Side-chain replacements in a nanobody against a RusA-like endonuclease

The target was a Holliday junction resolvase RusA-like endonuclease from an unclassified Bosea.

Target sequence: MKVVQLDLPLPVSANRIWRTTKTGRTYLNPEYKDWRKAALTSLWTQKPAGGFPYFSGAFDAQITVALKMRGDIDNRIKPLLDFLASAGIIENDKHAHGASITRSADVRAGMCRVHVYETKEAA

Starting nanobody, numbered sequentially along the chain: QVQLVETGGGLVQPGGSLRLSCTASGFTSSFPASTWYRQAPGKQRELVAVIFTADDYKNYTDSVRGRFTISRDNTKNMVYLQMNSLKPEDTAVYYCNVNNRGSWGQGTQVTVSS

Backbone model:
């Protein structure tokens, strides 16, 4: 069974991915760009010798964040799924059968844990 | 199915340089990550370098940092590994891969010997 477990820095909230200048132009938040670099470094250090499995079909994601994480937890789902797609772990977030996010004492402040596994039901 | 062809290997003396190329075909979209691996005789295949195109992010295994440079030419759908200051311990078959998908190619042999 395909399974991936990753420990990643907590992403910025989904509503903070983009910023707008006074002239109305949008651009990527530098904090989000910095988060992506840190997440890629974490991914690299956790990469098994044979590489990560690739999820081309239906998958489930279980996300765990720290108990004391500030803000709405659901706003952390999108940046994490986007990251998994751009990092080549999943083909597309539209294939998500389910995604859950939970607070836990087992997760250190500023971090999150992501489990990705193949959905039992055929996609 | 993605098809990968590695080229640019050869026999070189210690301190020399080689430039490996990886041509990727069968893509319908851009590939966000490209990776070089190597496998020495009797050893497991190991990660050498990665590039994530969208982030302009590169990383390397410690033994090659500062000597190898990964790069990509999106217009030609090619990935490169520039290898400088080569050492005998760099001797291996080098493979490219894209998003850990598909089969491995045949690889390209790099031999560093005096």
């Amino acid at each position: 069974m395909k399974v991936v477990q990753l420990d990643l820095p907590l992403p910025v909230s989904a509503n903070r991915i983009w910023r707008t200048t006074k002239t109305g132009r949008t651009y990527l938040n530098p904090e989000y760009k910095d988060w992506r670099k840190a997440a890629l470094t974490s991914l690299w250090t956790q990469k098994p010798a044979g590489g990560f499995p690739y999820f081309s079909g239906a998958f489930d994601a279980q996300i765990t964040v720290a108990l004391k994480m500030r803000g709405d937890i659901d706003n952390r789902i999108k940046p994490l799924l986007d990251f998994l797609a751009s990092a080549g772990i999943i083909e597309n977030d539209k294939h998500a059968h389910g995604a859950s996010i939970t607070r836990s004492a087992d997760v250190r402040a500023g971090m999150c844990r992501v489990h990705v596994y193949e959905t039992k039901e055929a996609a | 199915q993605v098809q990968l062809v590695e080229t640019g290997g050869g026999l070189v003396q210690p301190g020399g340089s080689l430039r490996l190329s990886c041509t990727a075909s069968g893509f319908t979209s851009s590939f966000p990550a490209s990776t070089w691996y190597r496998q020495a005789p009797g050893k497991q295949r190991e990660l050498v370098a990665v590039i994530f195109t969208a982030d302009d992010y590169k990383n390397y295994t410690d033994s090659v940092r500062g000597r190898f440079t990964i790069s990509r030419d999106n217009t030609k759908n090619m990935v490169y590994l520039q290898m400088n200051s080569l050492k005998p311990e760099d001797t291996a078959v080098y493979y490219c891969n894209v998003n850990n998908r598909g089969s491995w190619g045949q690889g390209t042999q790099v031999t560093v010997s005096s």

All structures and binding effects here came from computation rather than measurement.

With P32Y+V50T, the binder was predicted to hold the target far less avidly than the starting design, which remained the incumbent. Binder Pro32, in CDR1, had rested on target Ser86, and framework-flanked Val50, in CDR2, on target Trp44. The mutant had no reliable pose, and the loss could not be assigned to either replacement.

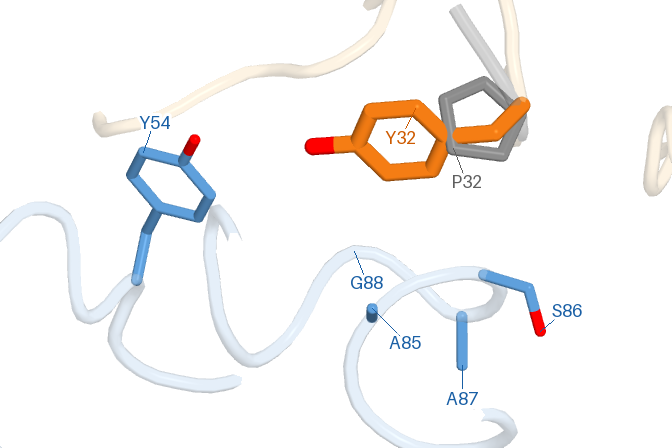
P32Y laid onto the earlier pose near target Ala85, Ser86 and Ala87, with the old side chain gray, the new one orange and target residues blue. Dashes in these pictures mark polar contacts in a single prediction; the text goes by what most predictions agree on, which may be fewer bonds.

For the N100R mutant, computed binding was far weaker than the incumbent's. Asn100, in CDR3, had only grazed target Lys47 and Phe52, yet arginine left the pose unresolved. A long cation may have been unwelcome so near a lysine.

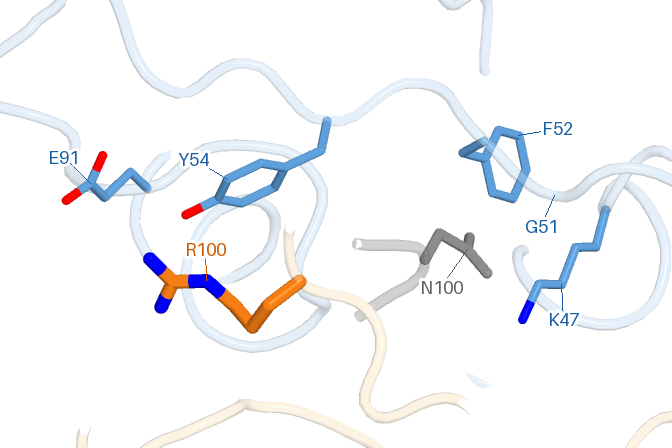
N100R laid onto the earlier pose near target Lys47 and Phe52.

P32S in CDR1 strongly disfavored predicted binding. No dependable complex emerged, perhaps because serine gave up proline's rigidity and its fit against target Ser86 without reaching any new partner.

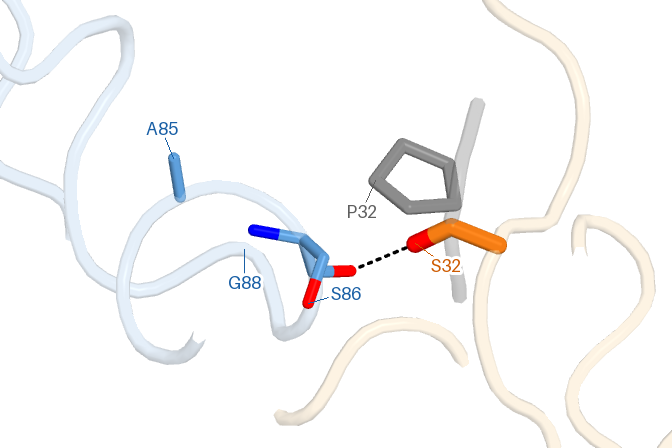
P32S near target Ala85, Ser86 and Gly88.

With A33S+N59I, the binder was expected to bind much less avidly. Ala33, in CDR1, had brushed target Ala87, while Asn59, in CDR2, had lain against target Trp44. The mutant could not be placed with confidence, and the two effects could not be separated.

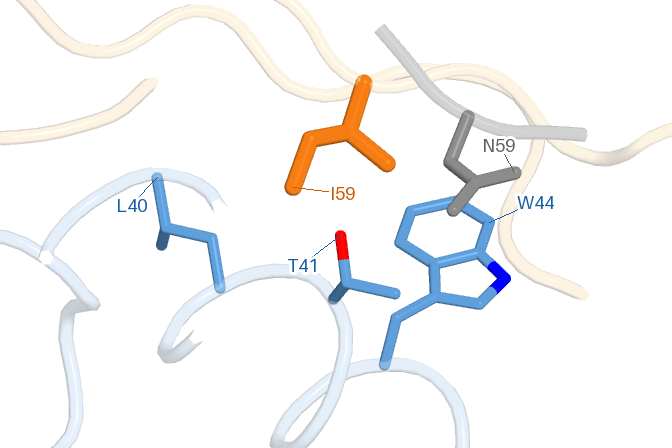
N59I near target Leu40, Thr41 and Trp44.

The Y57Q mutant's modelled binding fell far below the incumbent's. Tyr57, in CDR2, had covered Leu40 and Thr41 on a target helix and hydrogen-bonded to both the backbone and side chain of Thr41. Glutamine gave no settled pose, suggesting that a flexible polar group could not stand in for the phenol ring.

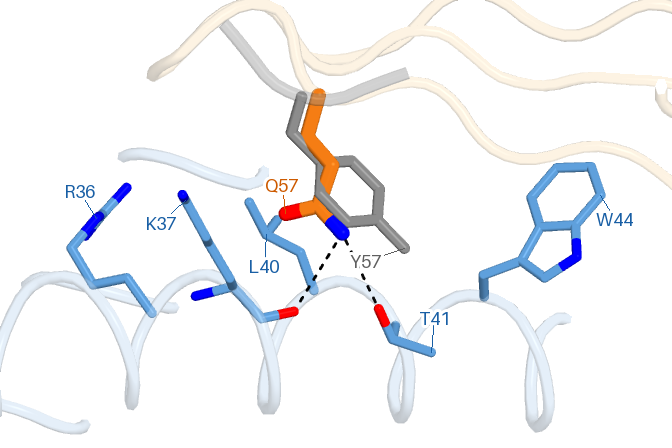
Y57Q near target Leu40, Thr41 and Trp44.

P32R favored predicted binding, and this mutant became the incumbent. Where proline had met only target Ser86, arginine lay against Ala85 as well and hydrogen-bonded to the backbones of Ala85 and Glu91. Binder Tyr57 also gained contact with target Lys37. Arginine's long reach and hydrogen-bond donors probably suited the backbone carbonyls where this target helix gave way to a loop.

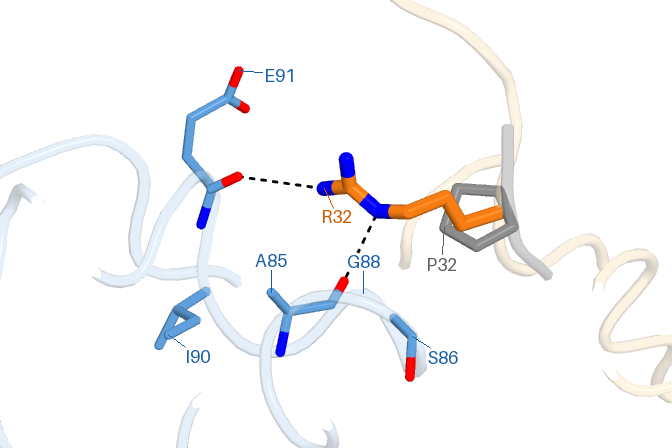
P32R near target Ala85, Ser86 and Glu91.

With A33V, the binder was predicted to bind more avidly, and the replacement was kept alongside Arg32. Valine turned alanine's glancing contact with target Ala87 into real packing, presumably by filling a small nonpolar gap.

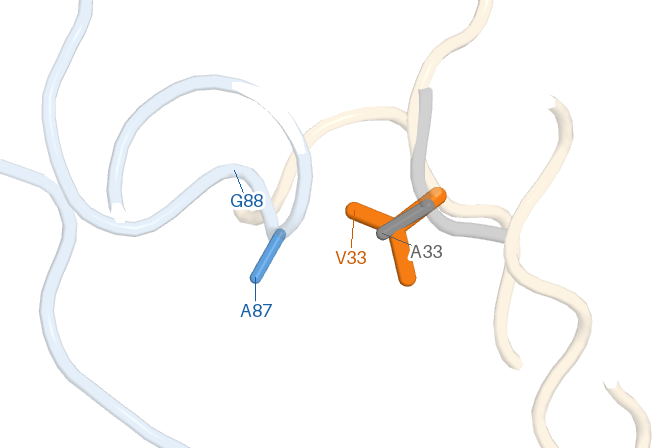
A33V near target Ala87 and Gly88.

The R101K mutant's computed binding was about on par with that of the incumbent, which kept its place. Arg101, in CDR3, by now formed a salt bridge with target Glu91 besides leaning on and hydrogen-bonding to target Tyr54. Lysine preserved all of this, so either long cation seemed to serve.

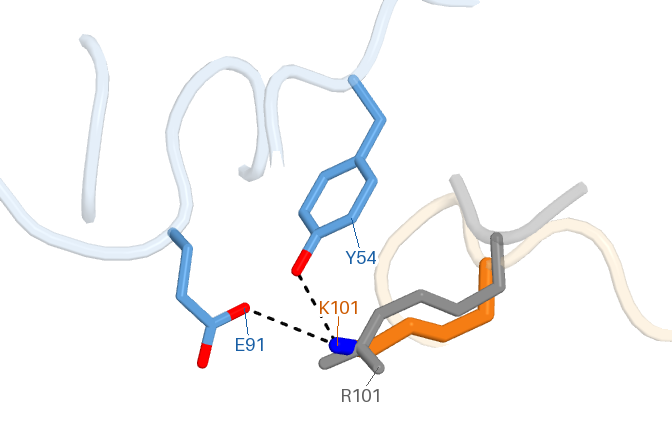
R101K near target Tyr54 and Glu91.

D55Y in CDR2 disfavored predicted binding. Asp55 had rested on target Arg36 and Leu40 and formed a salt bridge with Arg36. Tyrosine kept the packing and extended it to target Ser86, but the extra surface apparently did not repay the lost charge pair.

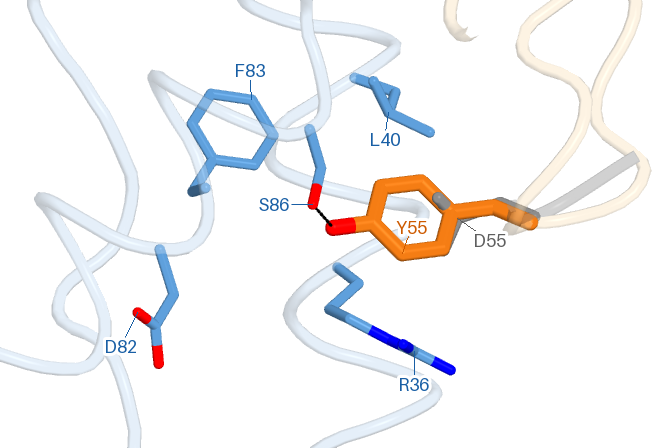
D55Y near target Arg36, Leu40 and Ser86.

With V50L+Y57H, the binder was expected to bind far less avidly, and no trustworthy pose was found. Leucine enlarged the side chain facing target Trp44, while histidine shortened the one spanning target Lys37, Leu40 and Thr41. Either change, or both, could have spoiled the fit along this helix.

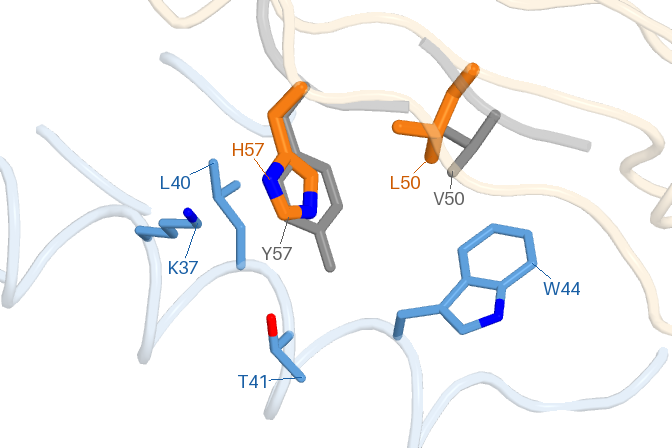
V50L+Y57H near target Lys37, Leu40, Thr41 and Trp44.

For the Y57F mutant, modelled binding was weaker than the incumbent's. Phenylalanine still covered target Leu40 and Thr41 but lost the hydrogen bonds to Thr41 and the contact with Lys37. Since the pose survived here and had not with glutamine, the ring appeared to seat the binder and the hydroxyl to add grip.

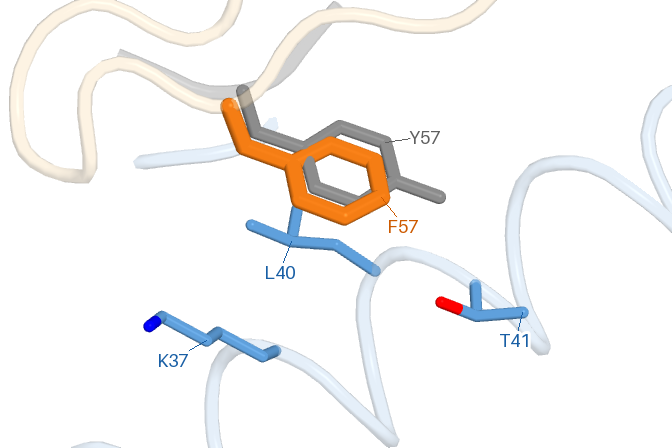
Y57F near target Lys37, Leu40 and Thr41.

V50R in CDR2 heavily disfavored predicted binding, leaving no credible pose. Valine had offered target Trp44 a compact nonpolar surface, and arginine probably brought too much bulk and a charge that was hard to bury. Unlike the earlier replacements of Val50, this one was made alone and so showed that the position itself was sensitive.

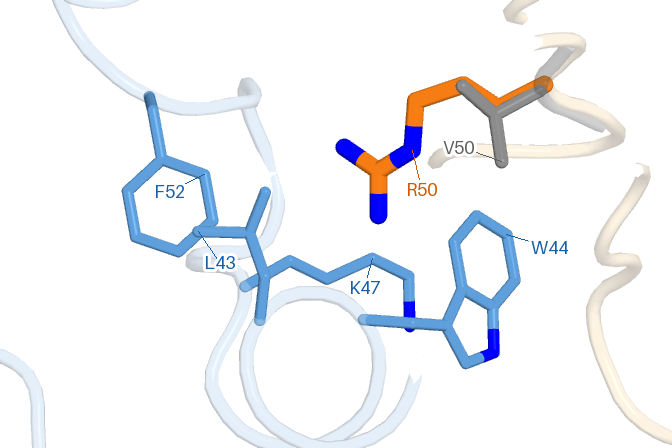
V50R laid onto the earlier pose near target Leu43, Trp44, Lys47 and Phe52.

With D55S, the binder was predicted to bind less avidly. Serine lost target Arg36 altogether and only skimmed Leu40. A large and a small neutral residue had now both fallen short of aspartate, which pointed to the value of the salt bridge.

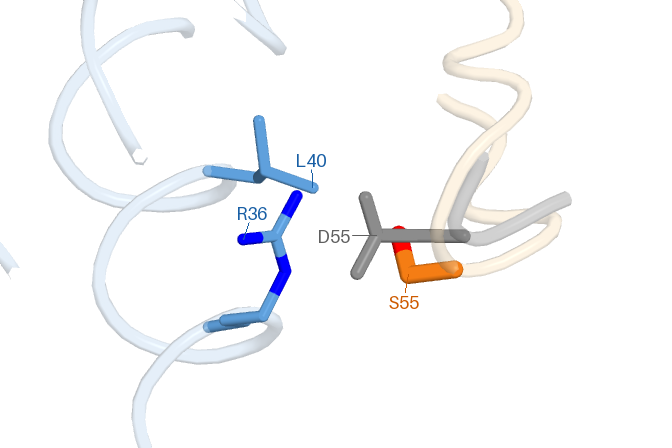
D55S near target Arg36 and Leu40.

The F31K+A54H mutant's computed binding was weaker than the incumbent's. Neither Phe31 in CDR1 nor Ala54 in CDR2 had held a lasting contact with the target. Lys31 made none either, and His54 just grazed target Arg36. These contacts did not explain the decline or show which replacement caused it.

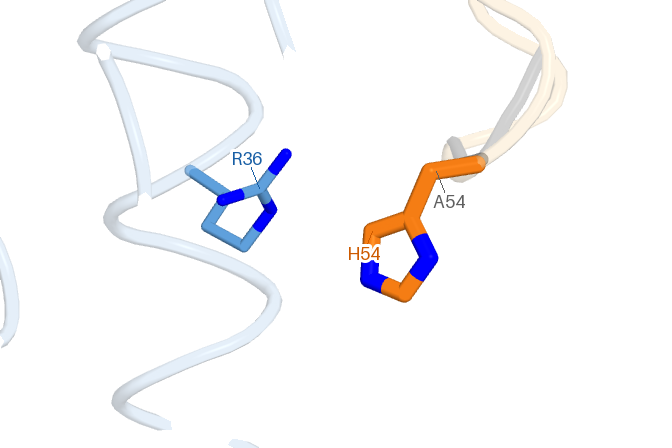
A54H near target Arg36.

S34M+T53V, in CDR1 and CDR2 respectively, favored predicted binding, and both were carried into the new incumbent. Neither position touched the target consistently before or after, so contacts offered no explanation. The more hydrophobic side chains may have steadied the binder's own loops, but neither could be credited individually.

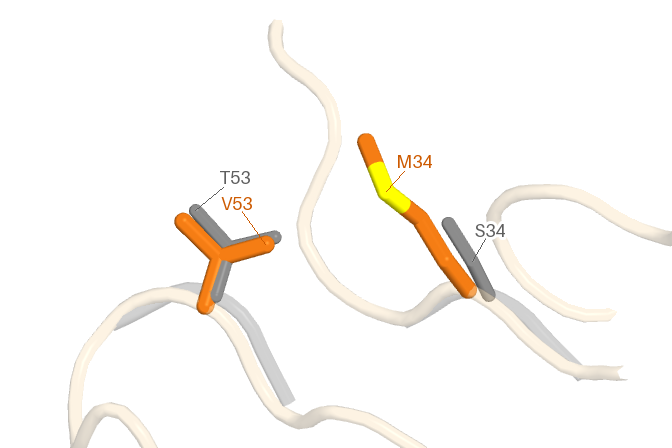
S34M+T53V, with no target residue near enough to be drawn.

With V33M, the binder was expected to bind much less avidly. In this incumbent, Val33 lightly touched target Ala87 and Gly88, whereas methionine brushed only Ala87. Binder Asn100 also traded its hydrogen bond with the backbone of target Ala87 for one with the backbone of target Phe52. The space that had suited valine better than alanine was perhaps too shallow for methionine.

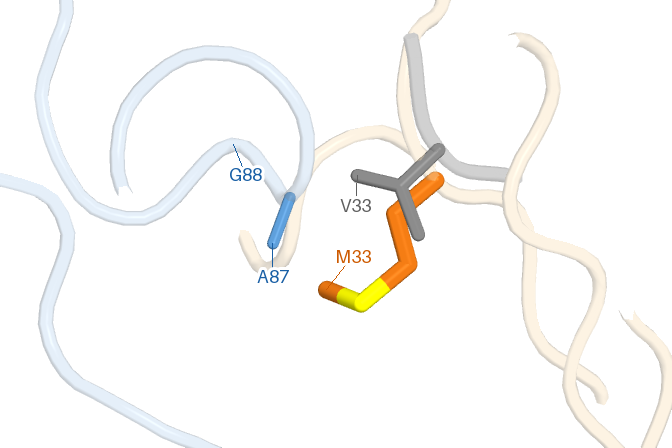
V33M near target Ala87 and Gly88.

The S29D mutant's modelled binding roughly matched that of the incumbent, which stayed. Ser29, in CDR1, had grazed target Glu91, while aspartate made no lasting contact. Binder Leu47, in the framework, gained contact with target Gly51, but Asn100 lost its hydrogen bond to target Ala87 and Arg101 its salt bridge to Glu91. Those CDR3 interactions therefore seemed dispensable, or at least replaceable.

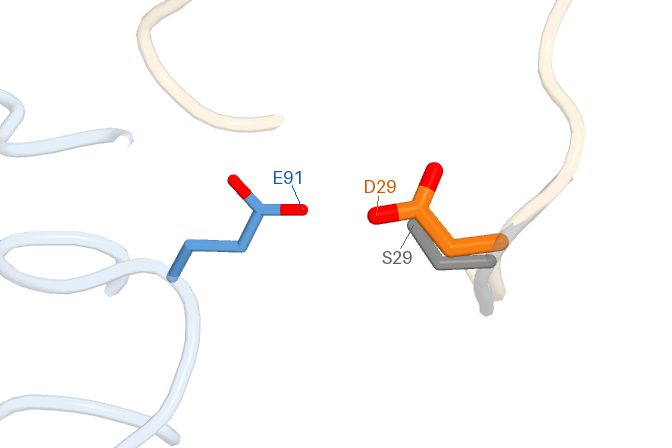
S29D near target Glu91.

N59K in CDR2 strongly disfavored predicted binding. Lysine lay against target Trp44 as asparagine had, but nearby binder Tyr57 lost its hydrogen bond to the backbone of target Thr41 while picking up contact with Lys37. The harm may have been partly indirect, through a shift of the tyrosine.

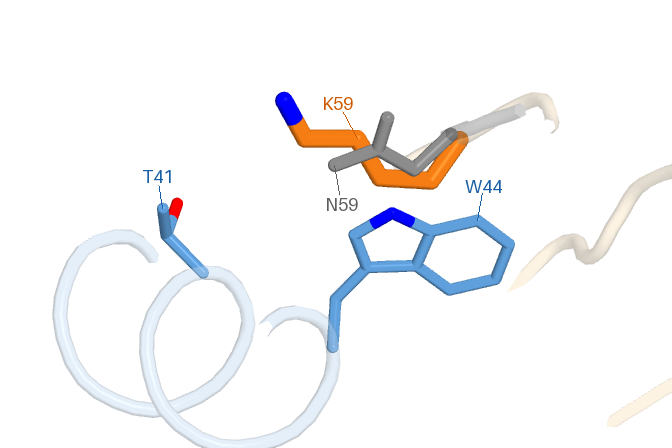
N59K near target Thr41 and Trp44.

With N59V, the binder was predicted to bind far less avidly. Valine also kept the contact with target Trp44, and binder Arg32 gained packing against target Glu91, but Tyr57 lost both its packing on target Thr41 and its hydrogen bond to that residue's backbone. Together with the lysine result, this suggested that Asn59 helped position Tyr57.

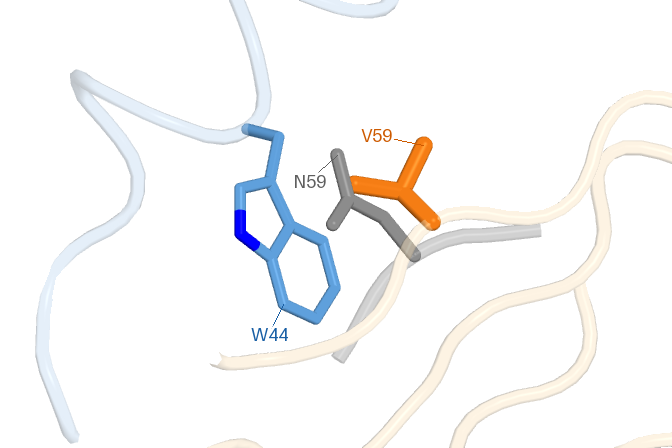
N59V near target Trp44.

The best design overall carried P32R+A33V+S34M+T53V. Its predicted binding was far better than that of the start, and its interface was modelled with confidence.

Final sequence: QVQLVETGGGLVQPGGSLRLSCTASGFTSSFRVMTWYRQAPGKQRELVAVIFVADDYKNYTDSVRGRFTISRDNTKNMVYLQMNSLKPEDTAVYYCNVNNRGSWGQGTQVTVSS

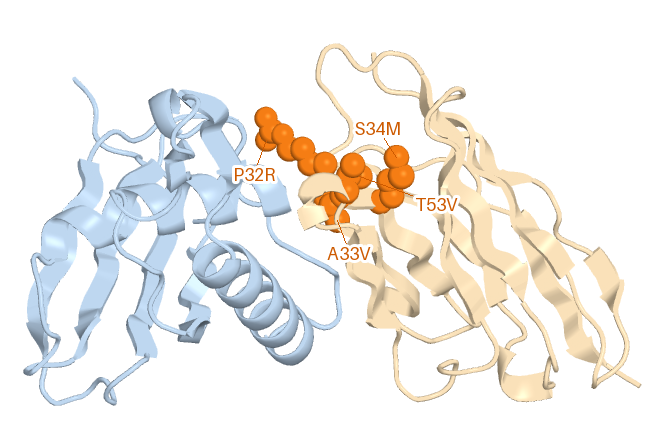
The final complex, with the target pale blue, the binder pale orange and side chains that differ from the start as orange spheres.

The predictions favored a binder whose CDR2 fitted closely along the target helix running through Arg36 and Trp44. They called for an acidic residue at binder position 55 to pair with target Arg36, tyrosine at 57 to cover Leu40 and hydrogen-bond to Thr41, and valine at 50 and asparagine at 59 against Trp44. Binder Phe52 lay on target Leu40, Leu43 and Ala87, and binder Leu47 on target Trp44, Lys47 and Phe52, though neither was ever varied.

Around the target's other helix and the loop after it, the predictions favored arginine at binder position 32, which in the final model hydrogen-bonded to the backbones of target Ala85, Ile90 and Glu91. They also favored a compact valine at 33 beside target Ala87, with Met34 and Val53 as a pair away from the contact surface. Binder Asn100 bonded to the backbones of target Ala87 and Gly88, and either arginine or lysine at 101 suited target Tyr54 and Glu91. The changes to avoid, by these predictions, were long side chains at binder positions 33, 50 and 100, serine at 32, loss of the charge at 55, loss of the ring or hydroxyl at 57, and replacements at 59 that disturbed Tyr57.